# Sequential CDR Edits in a Nanobody Against a Bacterial FeS Cluster Biogenesis Domain Protein

The target, an FeS cluster biogenesis domain-containing protein from Bacteria, presents an awkward mixture of chemistry. Its strands expose aromatic and aliphatic side chains, while acidic and basic residues line the edges. A binder must cover the greasy surface without stranding charge there, and must still satisfy the polar groups around it.

Structures and outcomes alike were computed; no effect described here has been tested at the bench.

Target sequence: MSIEGQITAIEVTPEASMKLRELTADDPKRAVLRLYVAGRSCCSYFYGLAFDEKADDADAISEVAGLRVAIDPQSRPYCDGAKIEWVDGPEGTGFLVRNPSMSGTCGCSG

Starting nanobody sequence: QVQLVESGGRLVQTGGSLRLSCAASGDTFRIYAMGWFRQAPGKEREFVAAIDRYRGSTYYADSVAGRFTISRDNAKNTVALQMNSLKPEDTAIYYCAAGLVARDQLLALYWGQGTQVTVSS

Structure prediction before any mutation:
């Protein structure tokens, strides 16, 4: 069945889930959390988060931690195994997206 | 302790141009959309512009569309607002903000201190 073939494994920590659900505020205009690749540095990808009212037809959908996460087709290969975290450290508080599956050797100079 | 530091606000003549800049701290900050709000004396803070990293989308309030351009420099971790054809009604404190885009608005999680823009006749 094609509807089940769109699953992408996304993790969301309990703290991140709580913060994102607070920002959703039960507003139907924020029913979907969009996870996407915003750019790349040498050995890593920069992910982004946004809220959307609905997913696009081509999006992969992941239901995780009480969130409906949509991932566009171009970002999808880089988002499987991604982990959405809430960090609270000396340099600041905020969301962080990591993907251990995309960590690896690279040929960046230096 | 995310910090946003605005610069560039000053007095300009009607019809003039001005470029505001906002420097953002930290790599964790890169997941956020960034934007500008403004607050004129006696008015509520209002949305001006935002730039999302998803598909490079930009959003503008109707009152500034066509005159203002928002841009982001990822190498410098800054966002800029180019303001052209300035009018006296553009006089306000301009605030840099960072947060998540939610369809037709920026849900600001972090604010700068503001920079004053004054447009004279």
């Amino acid at each position: 069945m094609s509807i089940e073939g769109q699953i992408t494994a996304i993790e969301v920590t309990p703290e991140a889930s709580m913060k994102l659900r607070e920002l959703t505020a039960d507003d139907p205009k924020r029913a979907v959390l969009r996870l996407y690749v915003a750019g790349r540095s040498c050995c890593s990808y920069f992910y982004g988060l946004a809220f959307d009212e609905k997913a696009d037809d081509a999006d992969a959908i992941s239901e995780v931690a009480g969130l409906r996460v949509a991932i566009d087709p171009q970002s999808r290969p880089y988002c499987d195994g991604a982990k959405i975290e809430w960090v609270d450290g000396p340099e600041g508080t905020g969301f962080l997206v990591r993907n251990p599956s995309m960590s690896g050797t690279c040929g960046c100079s230096g | 302790q995310v910090q946003l530091v605005e610069s560039g606000g000053r007095l300009v003549q009607t019809g003039g141009s001005l470029r505001l800049s906002c420097a953002a701290s930290g790599d964790t900050f890169r997941i956020y959309a960034m934007g500008w709000f403004r607050q004129a004396p006696g008015k509520e803070r209002e949305f001006v512009a935002a730039i999302d990293r998803y598909r490079g989308s930009t959003y503008y309030a109707d009152s500034v569309a066509g005159r203002f351009t928002i841009s982001r420099d990822n190498a410098k971790n800054t966002v800029a607002l180019q303001m052209n054809s300035l009018k006296p009604e553009d006089t306000a404190i301009y605030y840099c903000a960072a947060g998540l885009v939610a369809r037709d608005q920026l849900l600001a999680l972090y604010w700068g201190q503001g920079t004053q823009v004054t447009v004279s006749s």

Numbering is sequential along each chain. Each trial was compared with the running best, which at first was the starting nanobody.

## Trial 1: Arg30Phe + Ile31Asp

Both edits lay in CDR1. Binder Arg30 had rested on target Phe46, and Ile31 on Tyr47 and Phe95. Arg30Phe + Ile31Asp within the binding region was predicted to favor binding to the target, and the double variant became the running best. Phe30 now met Tyr47, Gly48, Leu49, Phe95 and Val97. Asp31 hydrogen-bonded to Tyr36, touched Ala38 and Phe46, and paired backbone to backbone with Tyr47. An aromatic ring plausibly suits this apolar patch better than a charge, but the trial did not separate the two edits.

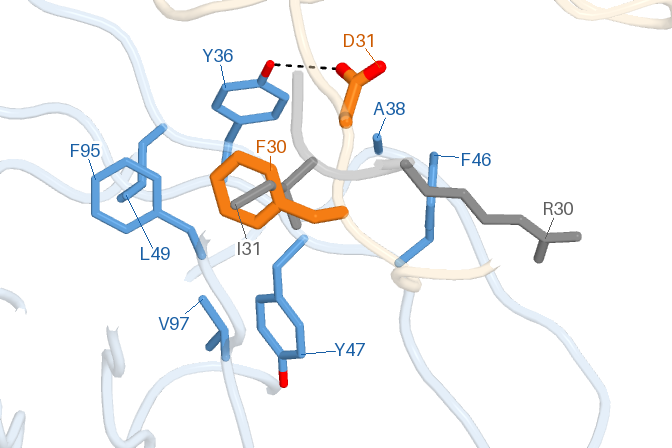
Arg30Phe and Ile31Asp near target Tyr36, Phe46, Tyr47 and Phe95 (old side chains gray, new ones orange, target residues blue). Only one of the repeated predictions is pictured each time, with dashes for its possible hydrogen bonds; the discussion ignores those that don't recur across predictions.

## Trial 2: Thr28Ser + Tyr110Arg

Thr28 in CDR1 had no steady target contact. Tyr110 in CDR3 hydrogen-bonded to the backbone of Thr93 and Gly94 and lay against Thr93. If the binder was edited by Thr28Ser + Tyr110Arg, it was expected to bind the target less strongly, so the running best stood. Arg110 kept only the hydrogen bond to the Thr93 backbone, Ser28 grazed Phe46, and the Asp31 hydrogen bond to Tyr36 disappeared. Loss of the tyrosine ring may have contributed, though the edits were not tested apart.

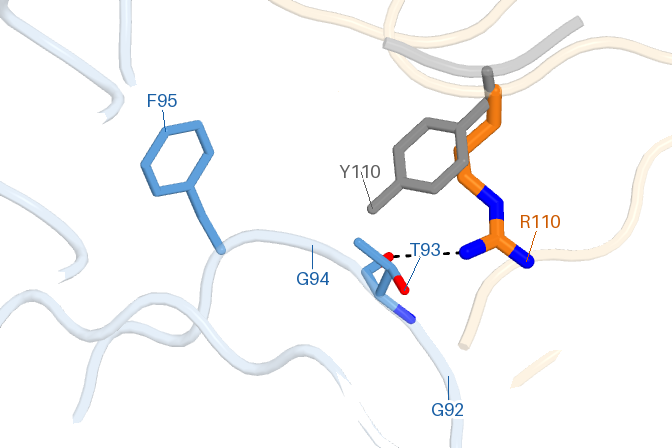
Tyr110Arg beside target Gly92, Thr93, Gly94 and Phe95.

## Trial 3: Phe30Arg

Phe30 in CDR1 touched Tyr47, Gly48, Leu49, Phe95 and Val97. Change: Phe30Arg. Predicted verdict: strongly destabilizing for binding. The edit was dropped. The model found no reliable placement for the variant, so its contacts could not be read. A likely reason is that a charged side chain was poorly matched to mostly apolar neighbors.

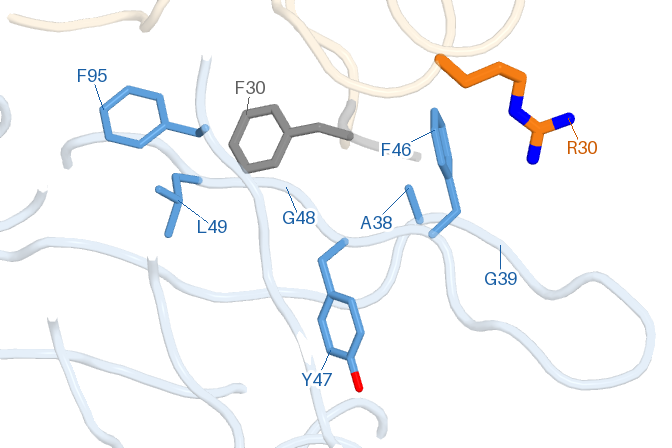
Phe30Arg laid onto the earlier design's pose, near target Phe46, Tyr47, Leu49 and Phe95.

## Trial 4: Phe29Ile

Phe29 in CDR1 made only light contact with Tyr45, Phe46 and Tyr47. Phe29Ile was predicted to disfavor binding to the target and was not carried forward. Ile29 nevertheless gained a backbone-to-backbone hydrogen bond with Tyr47 and touched Leu96. The contacts therefore do not explain the result.

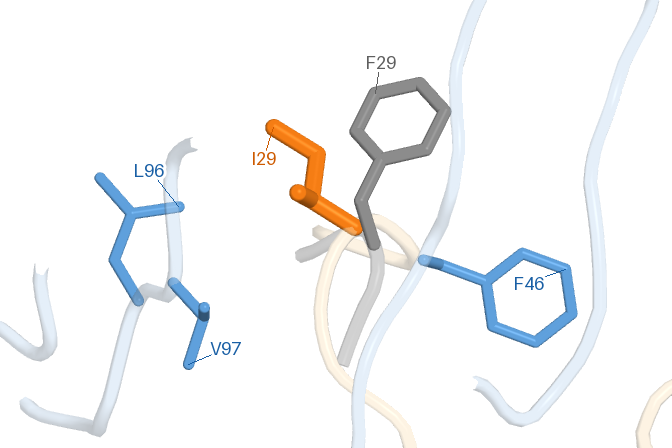
Phe29Ile near target Phe46, Leu96 and Val97.

## Trial 5: Tyr32Arg

Tyr32 in CDR1 hydrogen-bonded to the backbone of Phe95 and lay against that residue. If the binder was edited by Tyr32Arg, it was expected to bind the target far less strongly; the running best was unchanged. No trustworthy pose emerged. Arginine lacks the aromatic ring that had met Phe95, which may account for part of the loss.

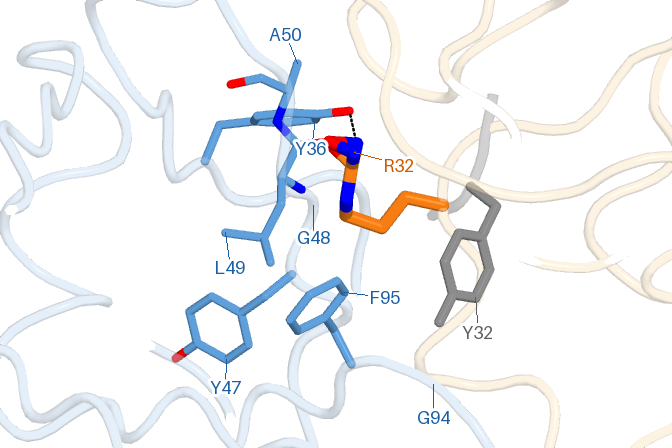
Tyr32Arg with target Tyr47, Leu49, Gly94 and Phe95.

## Trial 6: Leu107Gly

Leu107 in CDR3 contacted Leu23, Arg30 and Phe51. Change: Leu107Gly. Predicted verdict: markedly destabilizing for binding. The edit was set aside. The modelled complex was too uncertain to yield contacts. Glycine has no side chain with which to fill leucine's place, a probable cause of the drop.

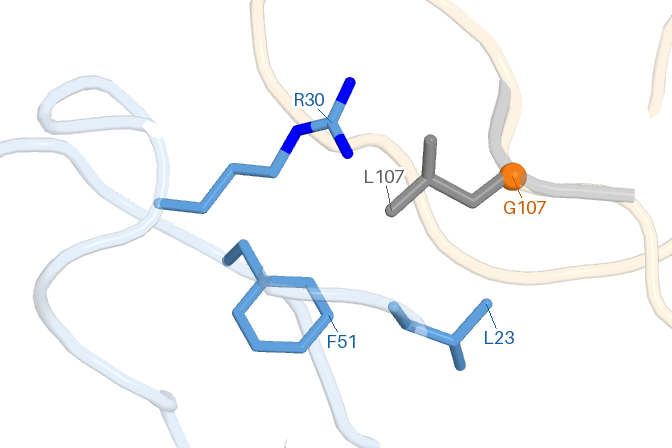
Leu107Gly laid onto the earlier design's pose, near target Leu23, Arg30 and Phe51.

## Trial 7: Leu100Phe + Leu107Phe

Both edits were in CDR3. Leu100 touched Leu49, Phe51 and Phe95, while Leu107 touched Leu23, Arg30 and Phe51. Together, Leu100Phe + Leu107Phe were predicted to disfavor binding to the target by a wide margin, and the running best remained. The variant could not be placed with confidence. Two bulkier rings may have been hard to accommodate, but the trial cannot say which mattered.

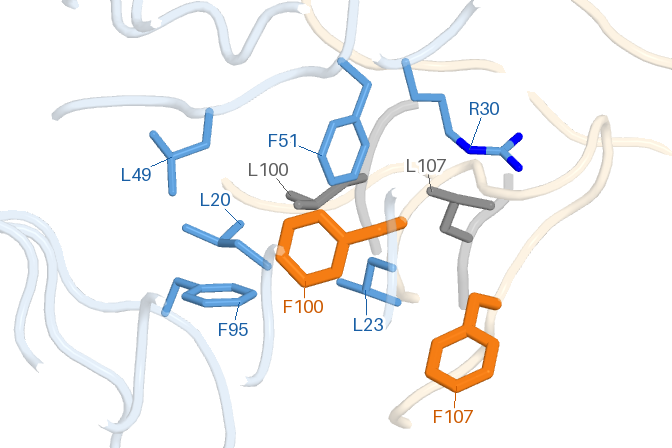
Leu100Phe and Leu107Phe among target Leu23, Arg30, Leu49, Phe51 and Phe95.

## Trial 8: Tyr54Ala + Asp104Thr

Tyr54 in CDR2 hydrogen-bonded to Arg34 and touched Arg34 and Tyr36. Asp104 in CDR3 formed a salt bridge with Lys29 but sat close to the like-charged Asp27. With Tyr54Ala + Asp104Thr, the binder was expected to bind the target less strongly, and neither edit was kept. Ala54 reached Tyr36 and Ala38, while Thr104 had no steady partner. Ala102 gained Phe51 and Arg103 gained Lys29, but Leu100 lost Phe51. The smaller, nonpolar alanine could not replace tyrosine's hydrogen bond, a possible part of the cost.

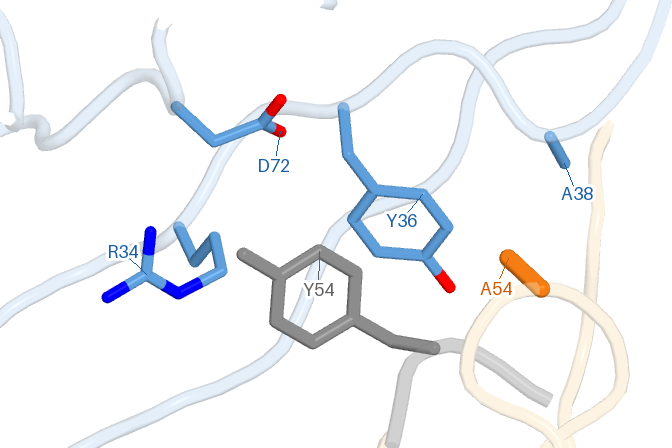
Tyr54Ala near target Arg34, Tyr36, Ala38 and Asp72.

## Trial 9: Tyr54Leu + Leu107Lys

Here Tyr54, again bound to Arg34 and touching Tyr36, was edited along with Leu107, the neighbor of Leu23, Arg30 and Phe51. Change: Tyr54Leu + Leu107Lys. Predicted verdict: destabilizing for binding. The running best stood. The whole pose shifted: Leu54 met Ala50 and Asp52, and Lys107 only brushed Leu23. Phe30 gave up Tyr47, Gly48 and Val97 for Ala50, while the backbones of Asp31 and Val101 gained hydrogen bonds to Leu49 and Arg30, respectively. Placing lysine near Arg30 may have been unfavorable, but the edits were not separated.

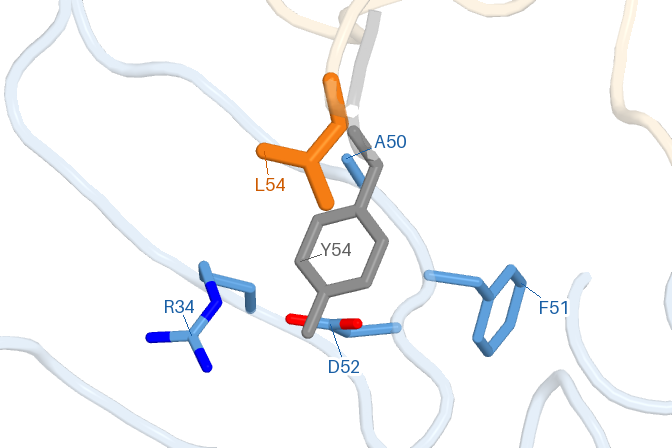
Tyr54Leu near target Arg34, Ala50, Phe51 and Asp52, with the old binder laid onto the new pose.

## Trial 10: Tyr110Asp

Tyr110 in CDR3 hydrogen-bonded to the backbone of Thr93 and Gly94 and rested on Thr93. Tyr110Asp within the binding region was predicted to disfavor binding to the target strongly, and it was rejected. No dependable pose was available. The smaller, charged aspartate probably could not replace the tyrosine ring.

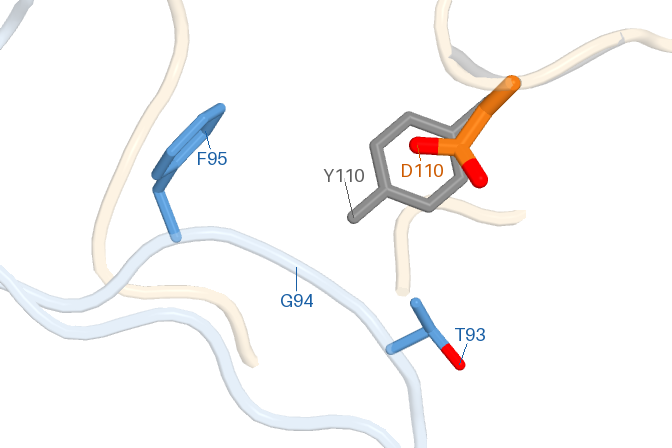
Tyr110Asp laid onto the earlier design's pose, near target Thr93, Gly94 and Phe95.

## Trial 11: Asp31Gly

Asp31 in CDR1 hydrogen-bonded to Tyr36, touched Tyr36, Ala38 and Phe46, and paired through its backbone with the backbone of Tyr47. If the binder was edited by Asp31Gly, it was expected to bind the target less strongly; Asp31 was retained. Gly31 kept one hydrogen bond, from its backbone to Tyr36. Phe30 gained Phe46 but lost Tyr47, Gly48 and Leu49, and Arg53 gained Tyr36. Removing the side chain likely cost contact at this position.

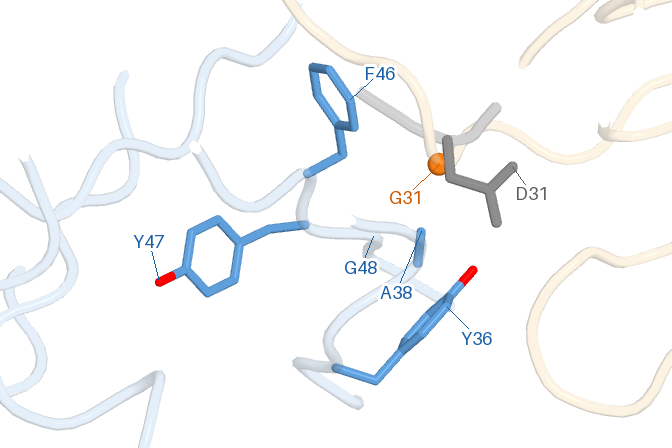
Asp31Gly near target Tyr36, Ala38, Phe46 and Tyr47.

## Trial 12: Tyr54Phe + Leu100Asp

Tyr54 hydrogen-bonded to Arg34 and touched Tyr36; Leu100 sat against Leu49, Phe51 and Phe95. Change: Tyr54Phe + Leu100Asp. Predicted verdict: severely destabilizing for binding. Neither edit was carried forward. The model gave no reliable view of the new contacts. An acidic side chain among apolar residues may have been costly, although Tyr54Phe could have contributed.

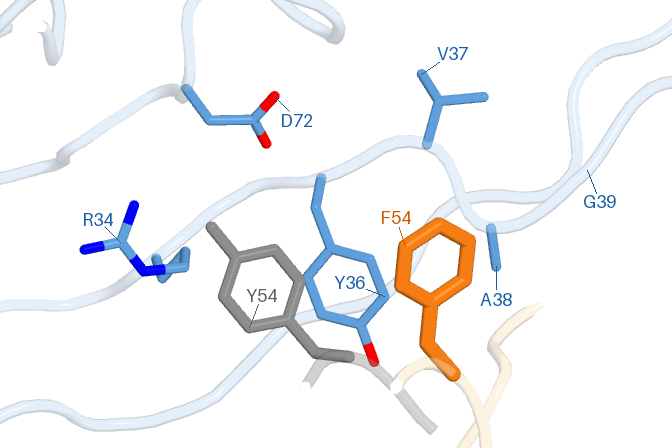
Tyr54Phe laid onto the earlier design's pose, near target Arg34, Tyr36, Ala38 and Asp72.

## Trial 13: Val101Met + Asp104Gly

Val101 in CDR3 paired backbone to backbone with Phe51. Asp104 bridged to Lys29 while lying near the like-charged Asp27. Val101Met + Asp104Gly was predicted to favor binding to the target, and the double variant became the running best. Met101 preserved the backbone pairing, and Gly104 had no steady contact. Elsewhere, Phe29 reached Ser44, Tyr54 hydrogen-bonded to Asp72, and Ala102 touched Phe51. Relief of the repulsion near Asp27 may have offset the lost salt bridge, but the edits were not isolated.

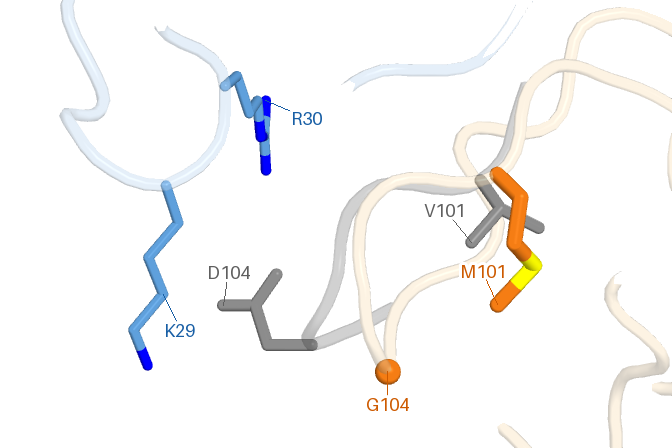
Val101Met and Asp104Gly near target Lys29 and Arg30.

## Trial 14: Phe30Ser + Met101Val

Phe30 touched Tyr47, Gly48, Leu49, Phe95 and Val97, and Met101 held the backbone pairing with Phe51. After Phe30Ser + Met101Val, the binder was expected to bind the target far less strongly, and the running best stood. Ser30 hydrogen-bonded to the Phe95 backbone, and Val101 kept its pairing. Phe29 lost Ser44, and Asp31 lost its packing against Tyr36. Small, polar serine probably could not replace the apolar contact of phenylalanine, though the second edit clouds the comparison.

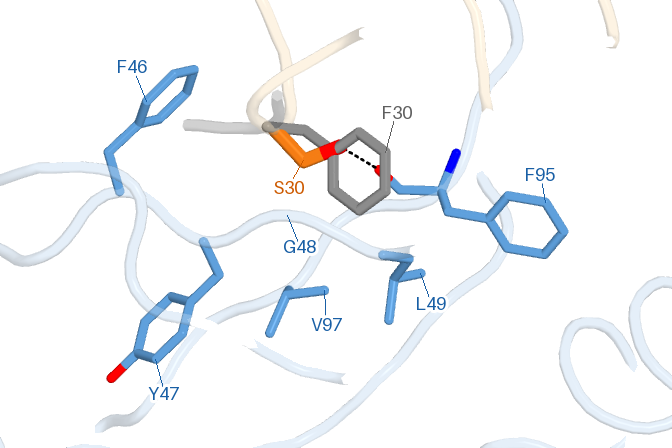
Phe30Ser near target Phe46, Tyr47, Leu49, Phe95 and Val97.

## Trial 15: Asp31Ile + Tyr54Asn

Asp31 hydrogen-bonded to Tyr36, touched Ala38 and paired through its backbone with Tyr47. Tyr54 touched Arg34, Tyr36 and Asp72, with a hydrogen bond to Asp72. Change: Asp31Ile + Tyr54Asn. Predicted verdict: strongly destabilizing for binding. Both edits were dropped. No pose was secure enough to interpret. Asparagine lacks tyrosine's ring, one possible reason, but this trial alone could not apportion the loss.

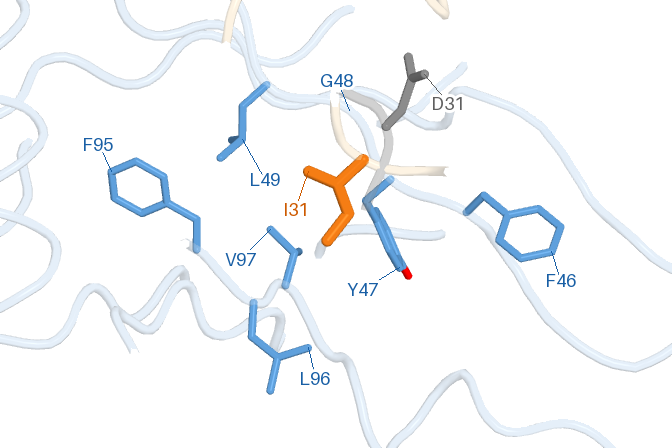
Asp31Ile near target Tyr47, Leu49, Phe95, Leu96 and Val97.

## Trial 16: Tyr54Asp + Leu109Ile

Tyr54 had the same contacts as in the previous trial, and Leu109 in CDR3 touched Leu23, Trp86 and Phe95. Tyr54Asp + Leu109Ile was predicted to disfavor binding to the target heavily, leaving the running best in place. The placement was again unreliable. An acid at position 54 could have been repelled by nearby Asp72, but the contribution of Leu109Ile is unknown.

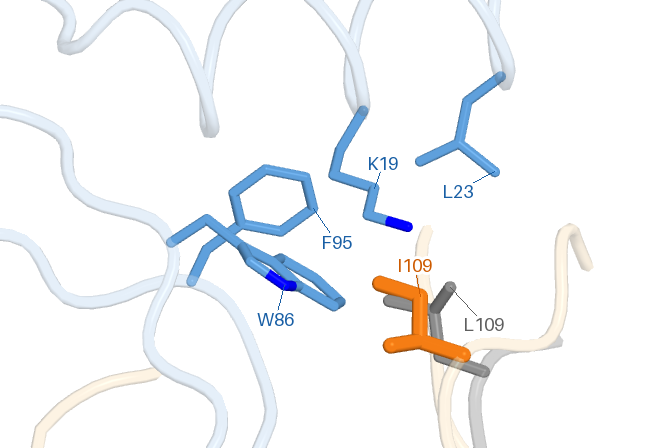
Leu109Ile near target Lys19, Leu23, Trp86 and Phe95.

## Trial 17: Asp31Ile

Asp31 was edited alone, starting from its hydrogen bond to Tyr36, its contact with Ala38 and its backbone pairing with Tyr47. If the binder was edited by Asp31Ile, it was expected to bind the target far more strongly, and the variant became the running best. Ile31 met Leu49, Phe95, Leu96 and Val97, and its backbone paired with that of Leu49. Phe30 gained Phe46 but lost Gly48 and Leu49; Phe29 lost Ser44. An apolar side chain probably suits these neighbors better than an acid. Since trial 15 added Tyr54Asn to this same edit, its failure points toward Asn54.

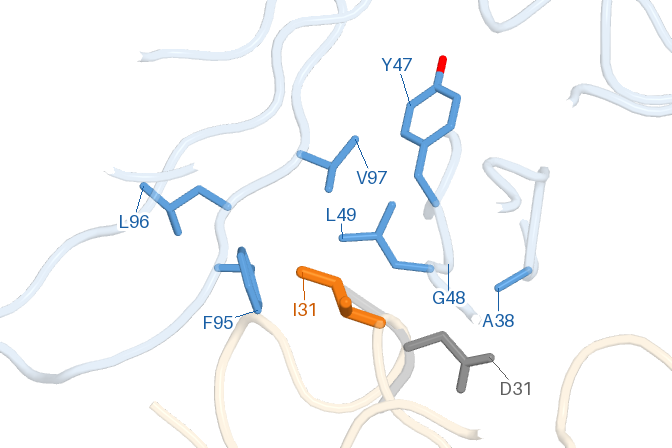
Asp31Ile near target Tyr47, Leu49, Phe95, Leu96 and Val97.

## Trial 18: Tyr32Leu + Leu109Phe

Tyr32 hydrogen-bonded to the Phe95 backbone and lay against Phe95, which Leu109 also touched. Change: Tyr32Leu + Leu109Phe. Predicted verdict: highly destabilizing for binding. The edits were not kept. The resulting pose was too doubtful to read. Leucine cannot form tyrosine's side-chain hydrogen bond, a plausible but unisolated cause.

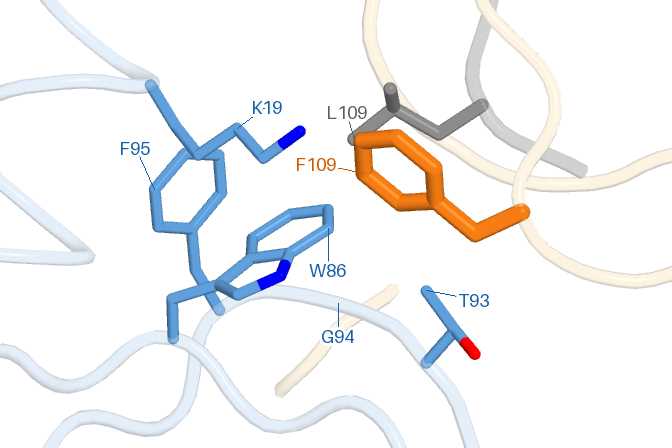
Leu109Phe near target Trp86, Thr93, Gly94 and Phe95.

## Trial 19: Phe30Met

Phe30 now rested on Phe46. Phe30Met within the binding region was predicted to disfavor binding to the target by a large margin, and Phe30 was retained. Met30 still touched Phe46, and Arg53 gained a hydrogen bond to the Ala38 backbone. Ile31, however, lost its backbone pairing with Leu49 and its contacts with Leu49 and Phe95. Methionine is apolar but not aromatic, so the ring itself may matter here.

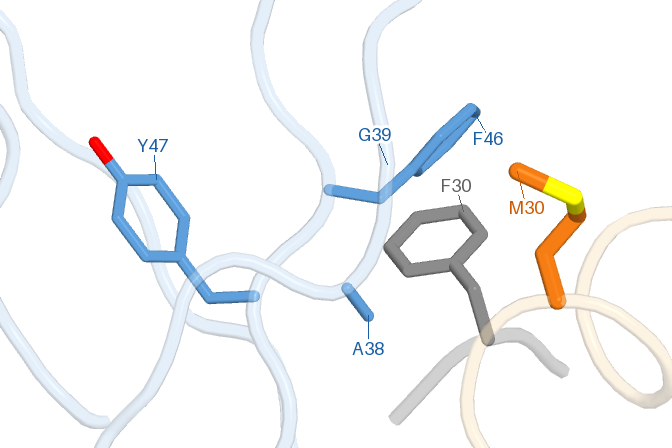
Phe30Met near target Ala38, Phe46 and Tyr47.

## The best design overall

The variant from trial 17 remained the best and was predicted to bind far more strongly than the starting nanobody. It differs from the start by Arg30Phe, Val101Met and Asp104Gly; position 31 had returned to isoleucine.

Final nanobody sequence: QVQLVESGGRLVQTGGSLRLSCAASGDTFFIYAMGWFRQAPGKEREFVAAIDRYRGSTYYADSVAGRFTISRDNAKNTVALQMNSLKPEDTAIYYCAAGLMARGQLLALYWGQGTQVTVSS

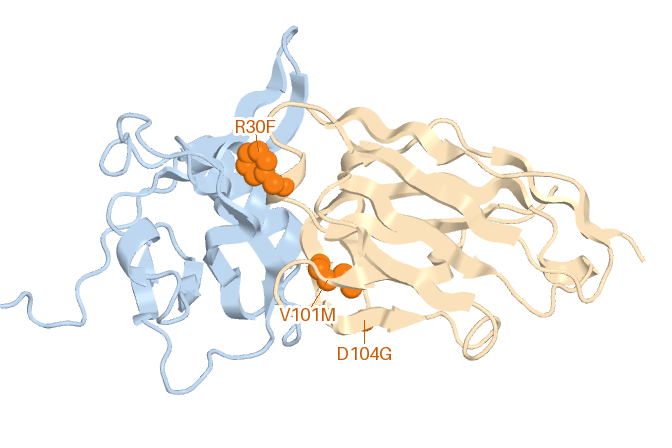
The whole final complex, with the target pale blue, the binder pale orange and the side chains that differ from the start shown as orange spheres.

## What this target wants from a binder

The predictions favor an aromatic and aliphatic core, with polar contacts around it. At position 30, phenylalanine was preferred to arginine and methionine in single edits; serine also failed, but alongside another edit. At position 31, isoleucine suited Leu49, Phe95, Leu96 and Val97 better than aspartate, and glycine was worse than aspartate.

Tyrosine is favored at 32 and 110, where it joins ring contact to hydrogen bonding with the target backbone at Phe95 and Thr93. Arg32 and Asp110 were each damaging alone. Tyrosine also looks best at 54, beside Arg34, Tyr36 and Asp72: every replacement there lost ground, though always in a pair, with the clearest evidence against asparagine.

In CDR3, leucine is favored at 107, where glycine alone was harmful. Leucine at 100 and 109 is a more tentative preference, since their replacements were tested only in pairs. Met101 and Gly104 helped together, so neither can be credited alone, but their success suggests that the salt bridge to Lys29 is dispensable.

The predictions advise against placing charge in the apolar center, removing side chains that fill it, or assuming that one hydrophobic residue can stand in for another.